# Self-test: a minibinder against a glycosyltransferase

The target is a glycosyltransferase from *Citrobacter freundii*, possibly a single domain of it.

Target sequence: MSTGVKRLLYPAFPRTFKNFNILLDAMAILKKQQIHIYNKLNIILTFNKGMTKFGDFIIFECERRGLQNIHFIGLKSKEKLDDIYRNETDALIFPSKLETWGLPLSEAKEFKLPILSADLPYAHETIGNYERVNFFKPDDAVLLAEKLAAFSQGEDIFGPTTFTDDPAYLVSHSWAELAKQIIDSLEMK

Starting binder, the first template: MDDHPENGRYAINRAFSDEEKAELVIDAMEYEIEHNPDLDDDDREELEDLIRELRRLLRRIRRQR

Computed backbone of the complex, before any changes:
């Protein structure tokens, strides 16, 4: 790839709640509308074929849509992932819709990496007062594409933020509690 | 001890449809069962029961559409 290429890492097992689709959609927007920006960006995903059917579908969709700058590098040991954070990563991108903690957010902080993160309560809690962050709505691929374009052009899009509880989210203290709340909502029908 | 990190919270966007909320939480609970070595048998059984119930409700919703 050309000099000046940015590498964004997303360590994740290939499950639906990890929200790879916003990454595919944002990169597809850039490829269609701003090919020179697209060519300066690489997204690095830590799964490959055969791990889940959903992961295989995401890989197929990247191939079908011609998104060659989204790379699938397979599952990595902790030691290899630390090396990638240290030596091969320009930013963490973390679009997940559901997390217990968001461990890669904590890891990126330890490596002092810039973070593009889903604008969700779990992420604000884990990021805390960390200054090198930019939050994006997990369902707005157009806005994410704009942030990626700015980042690729060397703009400093990262800055400290604060978060207060947002009533737009249903929050719980366990998977079981969250599941029961959803069941109760469904039973009202 | 419960099944989440000390500082984490389990949150989902209220604006997602009931179908999408159920699908995401089922998938997250399946992931937890598969990948949390500290999950005891009682917690595993509770999650499995909740997954089963959510799947029944999803089938009902999909038949009504």
């Amino acid at each position: 790839m050309s000099t000046g290429v940015k590498r964004l890492l997303y360590p994740a097992f290939p499950r639906t709640f990890k929200n790879f689709n916003i990454l595919l959609d944002a990169m597809a927007i850039l490829k269609k509308q701003q090919i020179h920006i697209y060519n300066k960006l690489n997204i690095i995903l830590t799964f490959n074929k055969g791990m889940t059917k959903f992961g295989d579908f995401i890989i197929f969709e990247c191939e079908r849509r011609g998104l060659q700058n989204i790379h699938f590098i397979g599952l990595k040991s902790k030691e290899k992932l630390d090396d990638i954070y240290r030596n091969e990563t320009d930013a963490l991108i973390f679009p997940s819709k559901l997390e217990t903690w968001g461990l890669p957010l904590s890891e990126a902080k330890e490596f002092k990496l810039p973070i593009l993160s889903a604008d969700l309560p779990y992420a604000h809690e884990t990021i805390g007062n960390y200054e090198r962050v930019n939050f994006f709505k997990p369902d707005d691929a157009v806005l994410l594409a704009e942030k990626l374009a700015a980042f690729s052009q060397g703009e400093d899009i990262f800055g400290p933020t604060t978060f207060t509880d947002d009533p737009a989210y249903l929050v719980s203290h366990s998977w079981a509690e969250l599941a029961k709340q959803i069941i109760d909502s469904l039973e009202m029908k | 001890m419960d099944d989440h990190p000390e500082n984490g919270r389990y949150a989902i966007n209220r604006a997602f449809s009931d179908e999408e909320k159920a699908e995401l939480v089922i998938d997250a609970m399946e992931y937890e069962i598969e990948h949390n070595p500290d999950l005891d048998d009682d917690d595993r059984e509770e999650l499995e029961d909740l997954i089963r119930e959510l799947r029944r409700l999803l089938r009902r919703i999909r038949r009504q559409r």

Every structure and binding outcome below is computed by a structure prediction model; none is measured.

## The first strand and first helix

A28 sits on the binder's first helix, against the target's F17 and W175. What does the edit A28->V do?

A28->V is expected to be a stronger binder than the template, and V28 is carried forward. The new side chain keeps F17 and W175 and also reaches the target's L98. A likely reason is that valine offers more nonpolar surface than alanine. Elsewhere there is give and take: M1 now meets W101, while M29 loses its contact with W175.

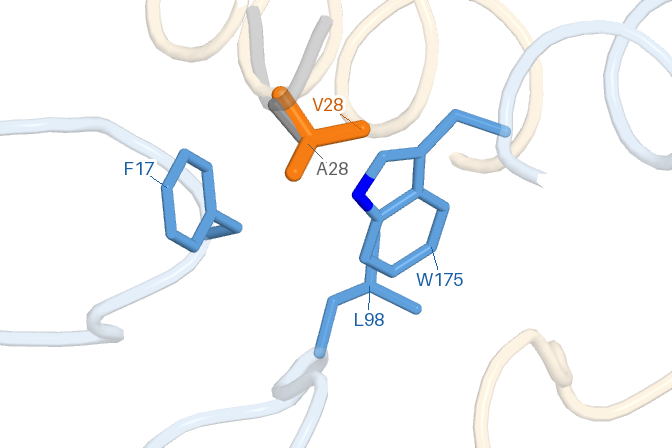
Close-up of A28->V with the target's F17, L98 and W175; the old side chain is gray, the new one orange and the target's residues blue. These views use one predicted model apiece and draw its polar contacts as dashes; the text follows the consensus of the predictions, so the two can differ.

Y10 lies on the binder's first strand and E30 on its first helix. What happens to the mutant Y10->S/E30->Q?

Y10->S/E30->Q brings a large predicted loss, so the template stays. In the template, Y10 lies against the target's T100, S172, H173, S174 and W175, and its backbone hydrogen-bonds with S172. E30 forms a salt bridge with the target's R15. The model settles on no reliable placement for the mutant, so there are no new contacts to compare. Serine has no aromatic ring to cover that patch, which may matter, but the two edits are not separated.

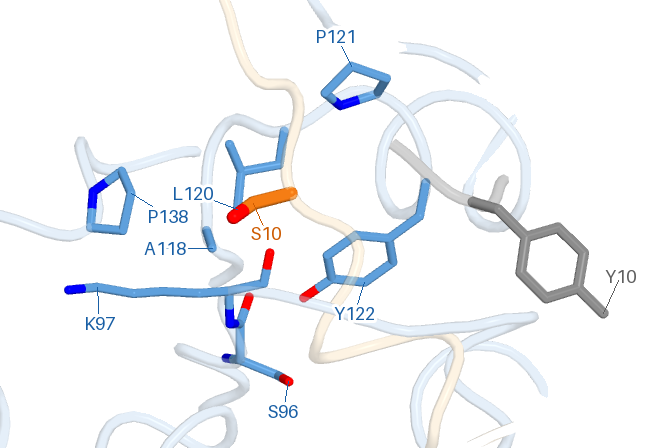
Close-up of Y10->S, with the mutant laid onto the earlier pose, near the target's S96, K97, A118, L120, P121, Y122 and P138.

Further along the first helix, K21 only grazes the target's I182, while L24 rests on T16, F17 and K97. How does K21->A/L24->I fare?

K21->A/L24->I is predicted to diminish binding greatly, and the template is kept. Again the mutant has no dependable pose. Isoleucine is as greasy as leucine but shaped differently, so it may fill the space by F17 less well. That is a thin explanation for so large a drop, and the contacts offer no better one.

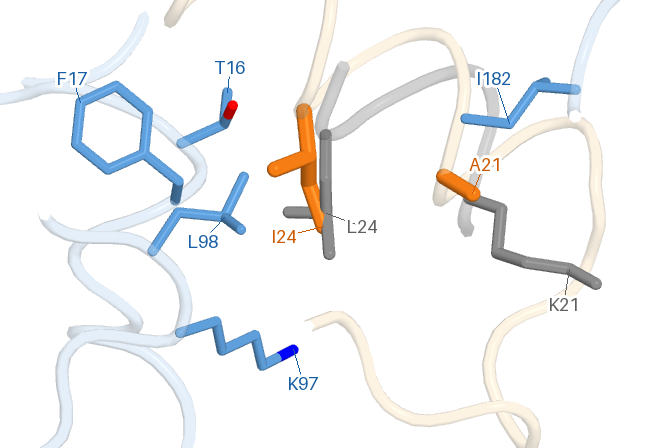
Close-up of K21->A/L24->I with the target's T16, F17, K97, L98 and I182.

If valine fills position 28 in the template, what does the much larger tryptophan do there, as V28->W?

V28->W is expected to be a far weaker binder, so V28 remains. The surprise is that W28 keeps F17, L98 and W175 and adds the target's T100. What disappears is at the binder's N-terminal end, where M1 no longer meets W101 and N7 no longer meets E125. Tryptophan is probably too bulky here, and extra contact at one position does not make up for it.

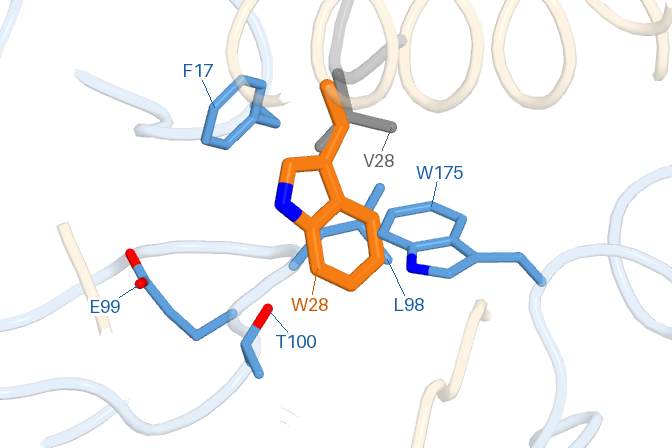
Close-up of V28->W with the target's F17, L98, E99, T100 and W175.

E32 touches the target's W175 and E34 forms a salt bridge with the target's R15, both from the first helix. What follows from E32->D/E34->R?

E32->D/E34->R is expected to reduce affinity sharply, and neither edit is kept. The mutant's pose is too uncertain to read. The template's contacts still suggest a reason: an arginine at position 34 would set positive charge facing positive charge at R15. The part played by the shorter D32 cannot be told apart.

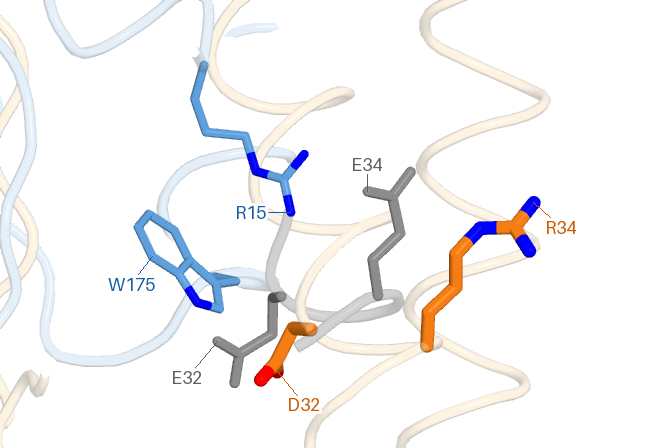
Close-up of E32->D/E34->R with the target's R15 and W175.

D3, in the N-terminal loop, lightly touches the target's T100 and W101. D27, on the first helix, forms a salt bridge with R15, and its side chain also hydrogen-bonds with T16. What does D3->G/D27->N do?

With D3->G/D27->N, the model expects a much weaker binder, and the template stands. No trustworthy pose emerges for this mutant either. Asparagine is close to aspartate in size but carries no charge, so it cannot keep the salt bridge with R15. That is the likelier source of the trouble, though D3->G was not tried alone.

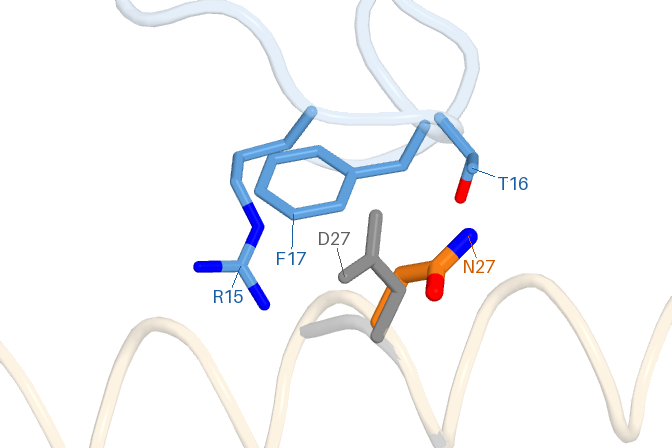
Close-up of D27->N, with the mutant laid onto the earlier pose, near the target's R15, T16 and F17.

N13, on the first strand, rests on the target's Y169. Y31, on the first helix, rests on F13, R15 and F17. What does N13->D/Y31->W change?

N13->D/Y31->W is predicted to boost binding, and both edits join the template. Their direct contacts are unchanged: D13 still meets Y169, and W31 still covers F13, R15 and F17. Tryptophan's larger aromatic surface may serve those neighbors better, but the pair cannot be split. Nearby, R14 regains a hydrogen bond to the backbone of Y169, while M1 loses W101.

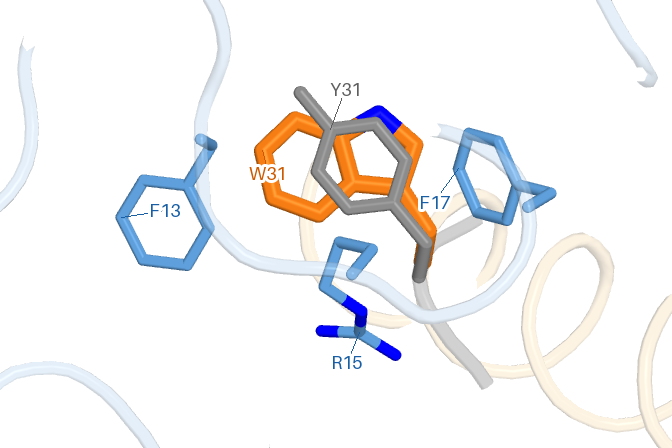
Close-up of Y31->W with the target's F13, R15 and F17.

## The loops and the second helix

P5, in the N-terminal loop, sits on the target's H173. L50, on the second helix, sits on A176, A179 and K180. What is the effect of P5->L/L50->I?

P5->L/L50->I gives a predicted loss, and the template is unchanged. L5 leaves H173 and only brushes E125, while I50 keeps A176 and K180 but drops A179. R9 also loses its hydrogen bonds to T126 and to the backbone of W101. Isoleucine's different shape may explain the missing A179 contact, but which edit costs more is unknown.

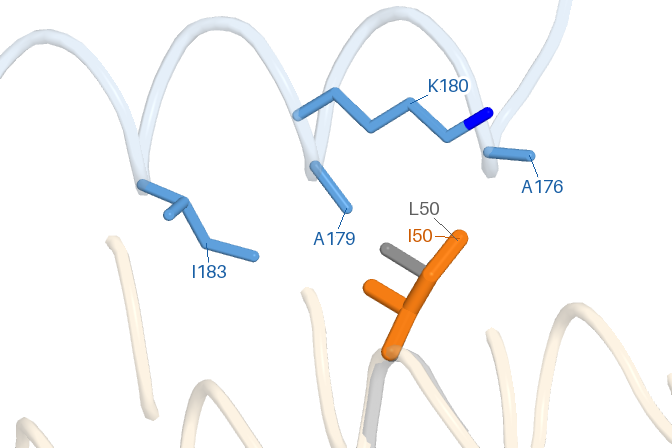
Close-up of L50->I with the target's A176, A179, K180 and I183.

E6 is a loop residue near the target's E125, a like charge. A15, in the loop after the first strand, has no steady contact with the target. What does E6->Q/A15->P do?

E6->Q/A15->P is expected to be a weaker binder, so both original residues stay. Removing a like charge sounds helpful, yet Q6 finds no steady partner and P15 gains none. The losses appear at neighbors: P5 leaves H173, and R9 gives up T100 and its hydrogen bond to the backbone of W101. Proline restricts the backbone, which might disturb the loop, but the contacts do not settle the matter.

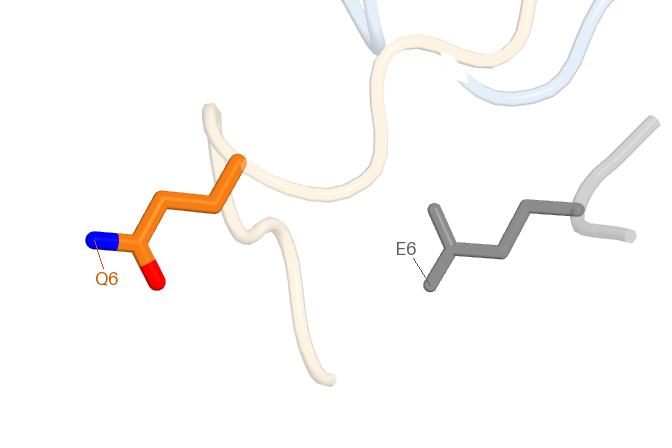
Close-up of E6->Q, with the old binder laid onto the new pose; no target residue is close enough to be drawn.

On the second helix, L50 covers A176, A179 and K180, and L54 covers I183. How does the mutant L50->D/L54->G behave?

L50->D/L54->G is predicted to diminish binding severely, and the template holds. The mutant has no pose firm enough to interpret. Both edits take away nonpolar side chains that face a largely nonpolar patch, one leaving a charge and the other almost nothing. That probably explains the loss, though not how it divides.

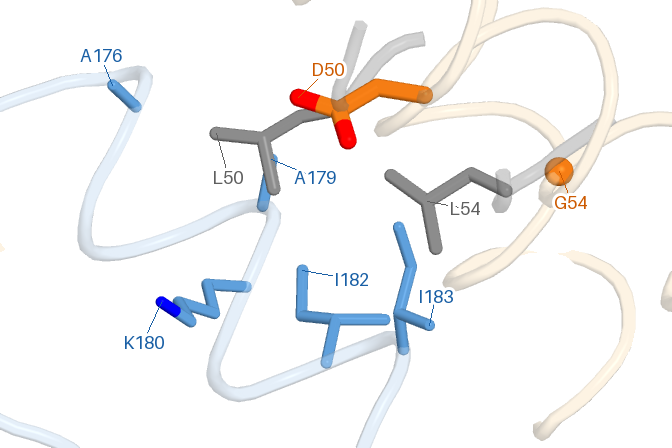
Close-up of L50->D/L54->G with the target's A176, A179, K180, I182 and I183.

E20, on the first helix, forms a salt bridge with the target's K97. E53, on the second, rests on I183 but lies near E187, a like charge. What does E20->N/E53->P bring?

E20->N/E53->P brings a large predicted loss, and neither edit is adopted. N20 now barely reaches K97, and having no charge it cannot form the salt bridge. P53 still rests on I183, but its neighbor R56 loses a salt bridge with E187. New contacts from I12, D18 and E46 do not rescue the mutant, and the two edits remain entangled.

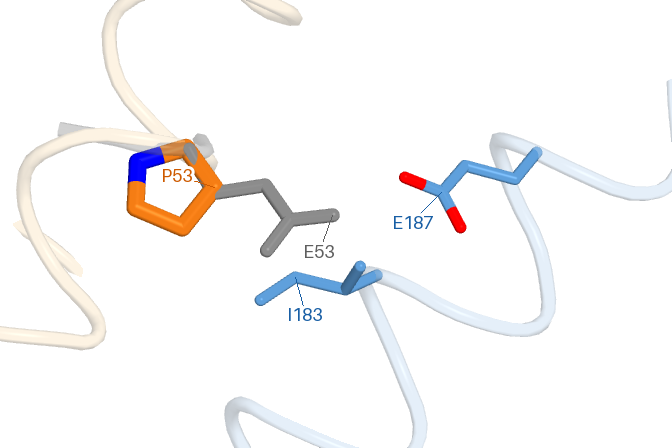
Close-up of E53->P with the target's I183 and E187.

## The middle of the first helix

V25 sits on the target's L178, A179 and I182, while W31 covers F13, R15 and F17. What happens with V25->M/W31->Q?

V25->M/W31->Q is expected to be a much weaker binder, leaving the template as it is. M25 holds all of V25's contacts. Q31 keeps only a faint touch on R15 and loses F13 and F17, plausibly because glutamine is polar and has no aromatic ring. R9 and P5 lose contacts too, so the blame is not purely local.

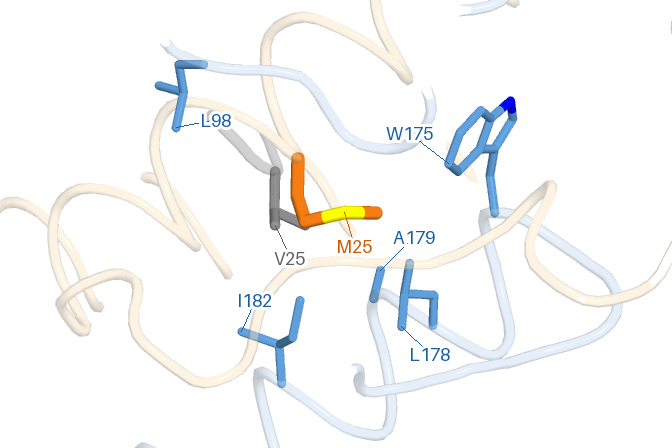
Close-up of V25->M with the target's L98, W175, L178, A179 and I182.

Suppose position 28 receives a tyrosine while the loop residue E6 becomes one too. What does E6->Y/V28->Y do?

E6->Y/V28->Y is expected to reduce affinity, and the template survives. Y6 gains the target's T100, W101 and E125, and Y28 keeps F17, L98 and W175. Against that, P5 loses H173 and R9 loses T100. The larger side chain at position 28 may again be the difficulty, but this pair alone cannot show it.

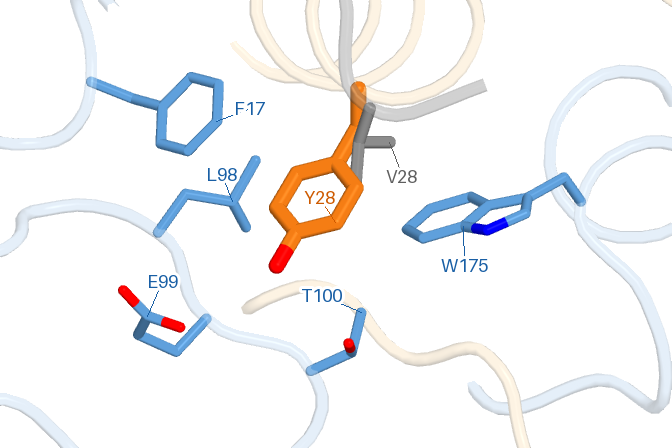
Close-up of V28->Y, from the mutant E6->Y/V28->Y, with the target's F17, L98, E99, T100 and W175.

What, then, does V28->Y do by itself?

V28->Y alone is predicted to be a far weaker binder, so V28 stays. Y28 keeps every contact of V28, adds E99 and hydrogen-bonds with T100, yet P5 still loses H173 and R9 loses T100. As with tryptophan, size is the likely problem. The drop is steeper than with E6->Y alongside, which hints that Y6 offsets part of the harm.

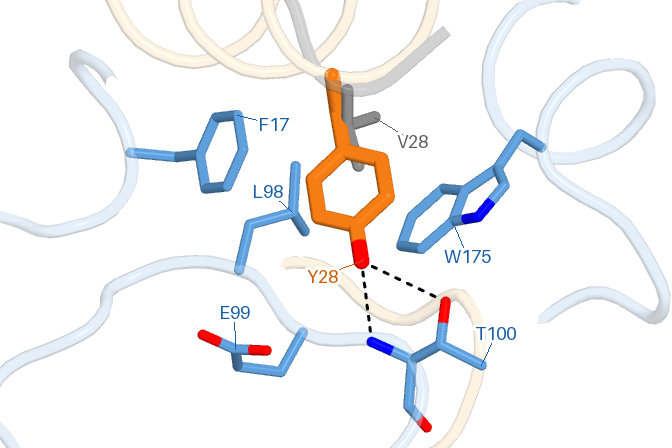
Close-up of V28->Y as a single edit, with the target's F17, L98, E99, T100 and W175.

## The N-terminal loop and the strand

N7, in the loop, barely meets the target's E125, and D13, on the first strand, rests on Y169. What does N7->K/D13->M do?

N7->K/D13->M is predicted to enhance affinity, and both edits enter the template. M13 keeps Y169 and adds the target's P138, perhaps because methionine is longer and nonpolar. K7 trades its light touch on E125 for one on H173. P5 loses H173 and I12 loses L178, so the gain is not free, and the edits' shares are unknown.

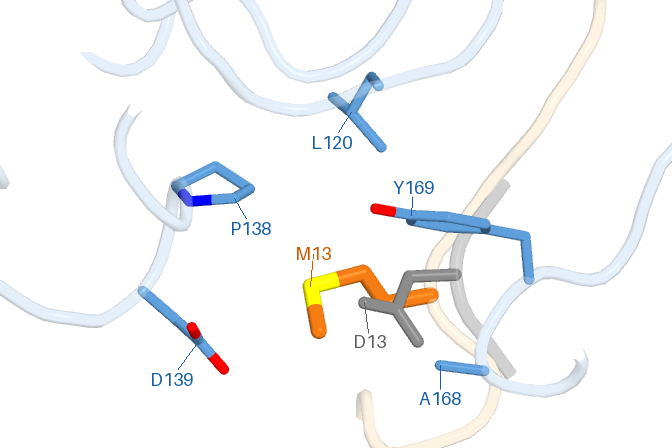
Close-up of D13->M with the target's L120, P138, D139, A168 and Y169.

This last mutant is the best design overall, and is expected to be a far stronger binder than the start. It differs by N7->K, N13->M, A28->V and Y31->W.

Final binder: MDDHPEKGRYAIMRAFSDEEKAELVIDVMEWEIEHNPDLDDDDREELEDLIRELRRLLRRIRRQR

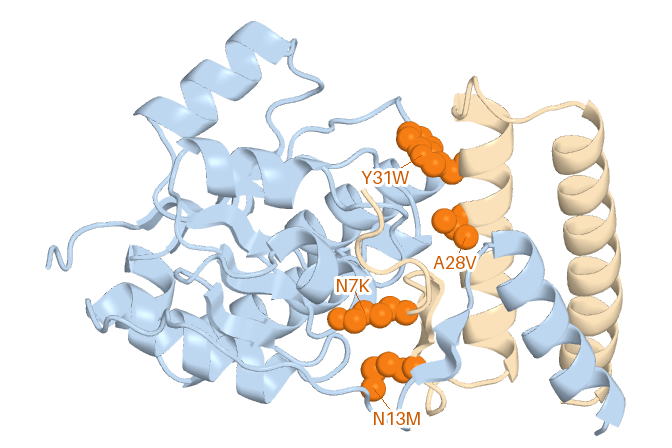
The whole final complex, with the target pale blue, the binder pale orange and the side chains that differ from the start shown as orange spheres.

## What this target wants from a binder

The clearest lesson concerns position 28, facing F17, L98 and W175. The predictions favor a mid-sized nonpolar side chain: valine over alanine, and over tryptophan or tyrosine, even when those add contacts.

At position 31, against F13, R15 and F17, they favor a large aromatic, though each edit there came with another. At position 13, methionine beside Y169 and P138 is favored, with the same doubt. Y10 is best left as an aromatic on the strand.

Acidic side chains suit the target's basic residues: D27, E30 and E34 toward R15, and E20 toward K97. Neutralizing or reversing them always accompanies a large predicted loss, though never as a lone edit. On the second helix, L50 and L54 should stay nonpolar against A176, A179 and I183.

What the predictions advise against is oversized side chains at position 28, lost charge near R15 and K97, and polar or missing side chains on the greasy patches. They also caution against judging a mutant by its new contacts alone.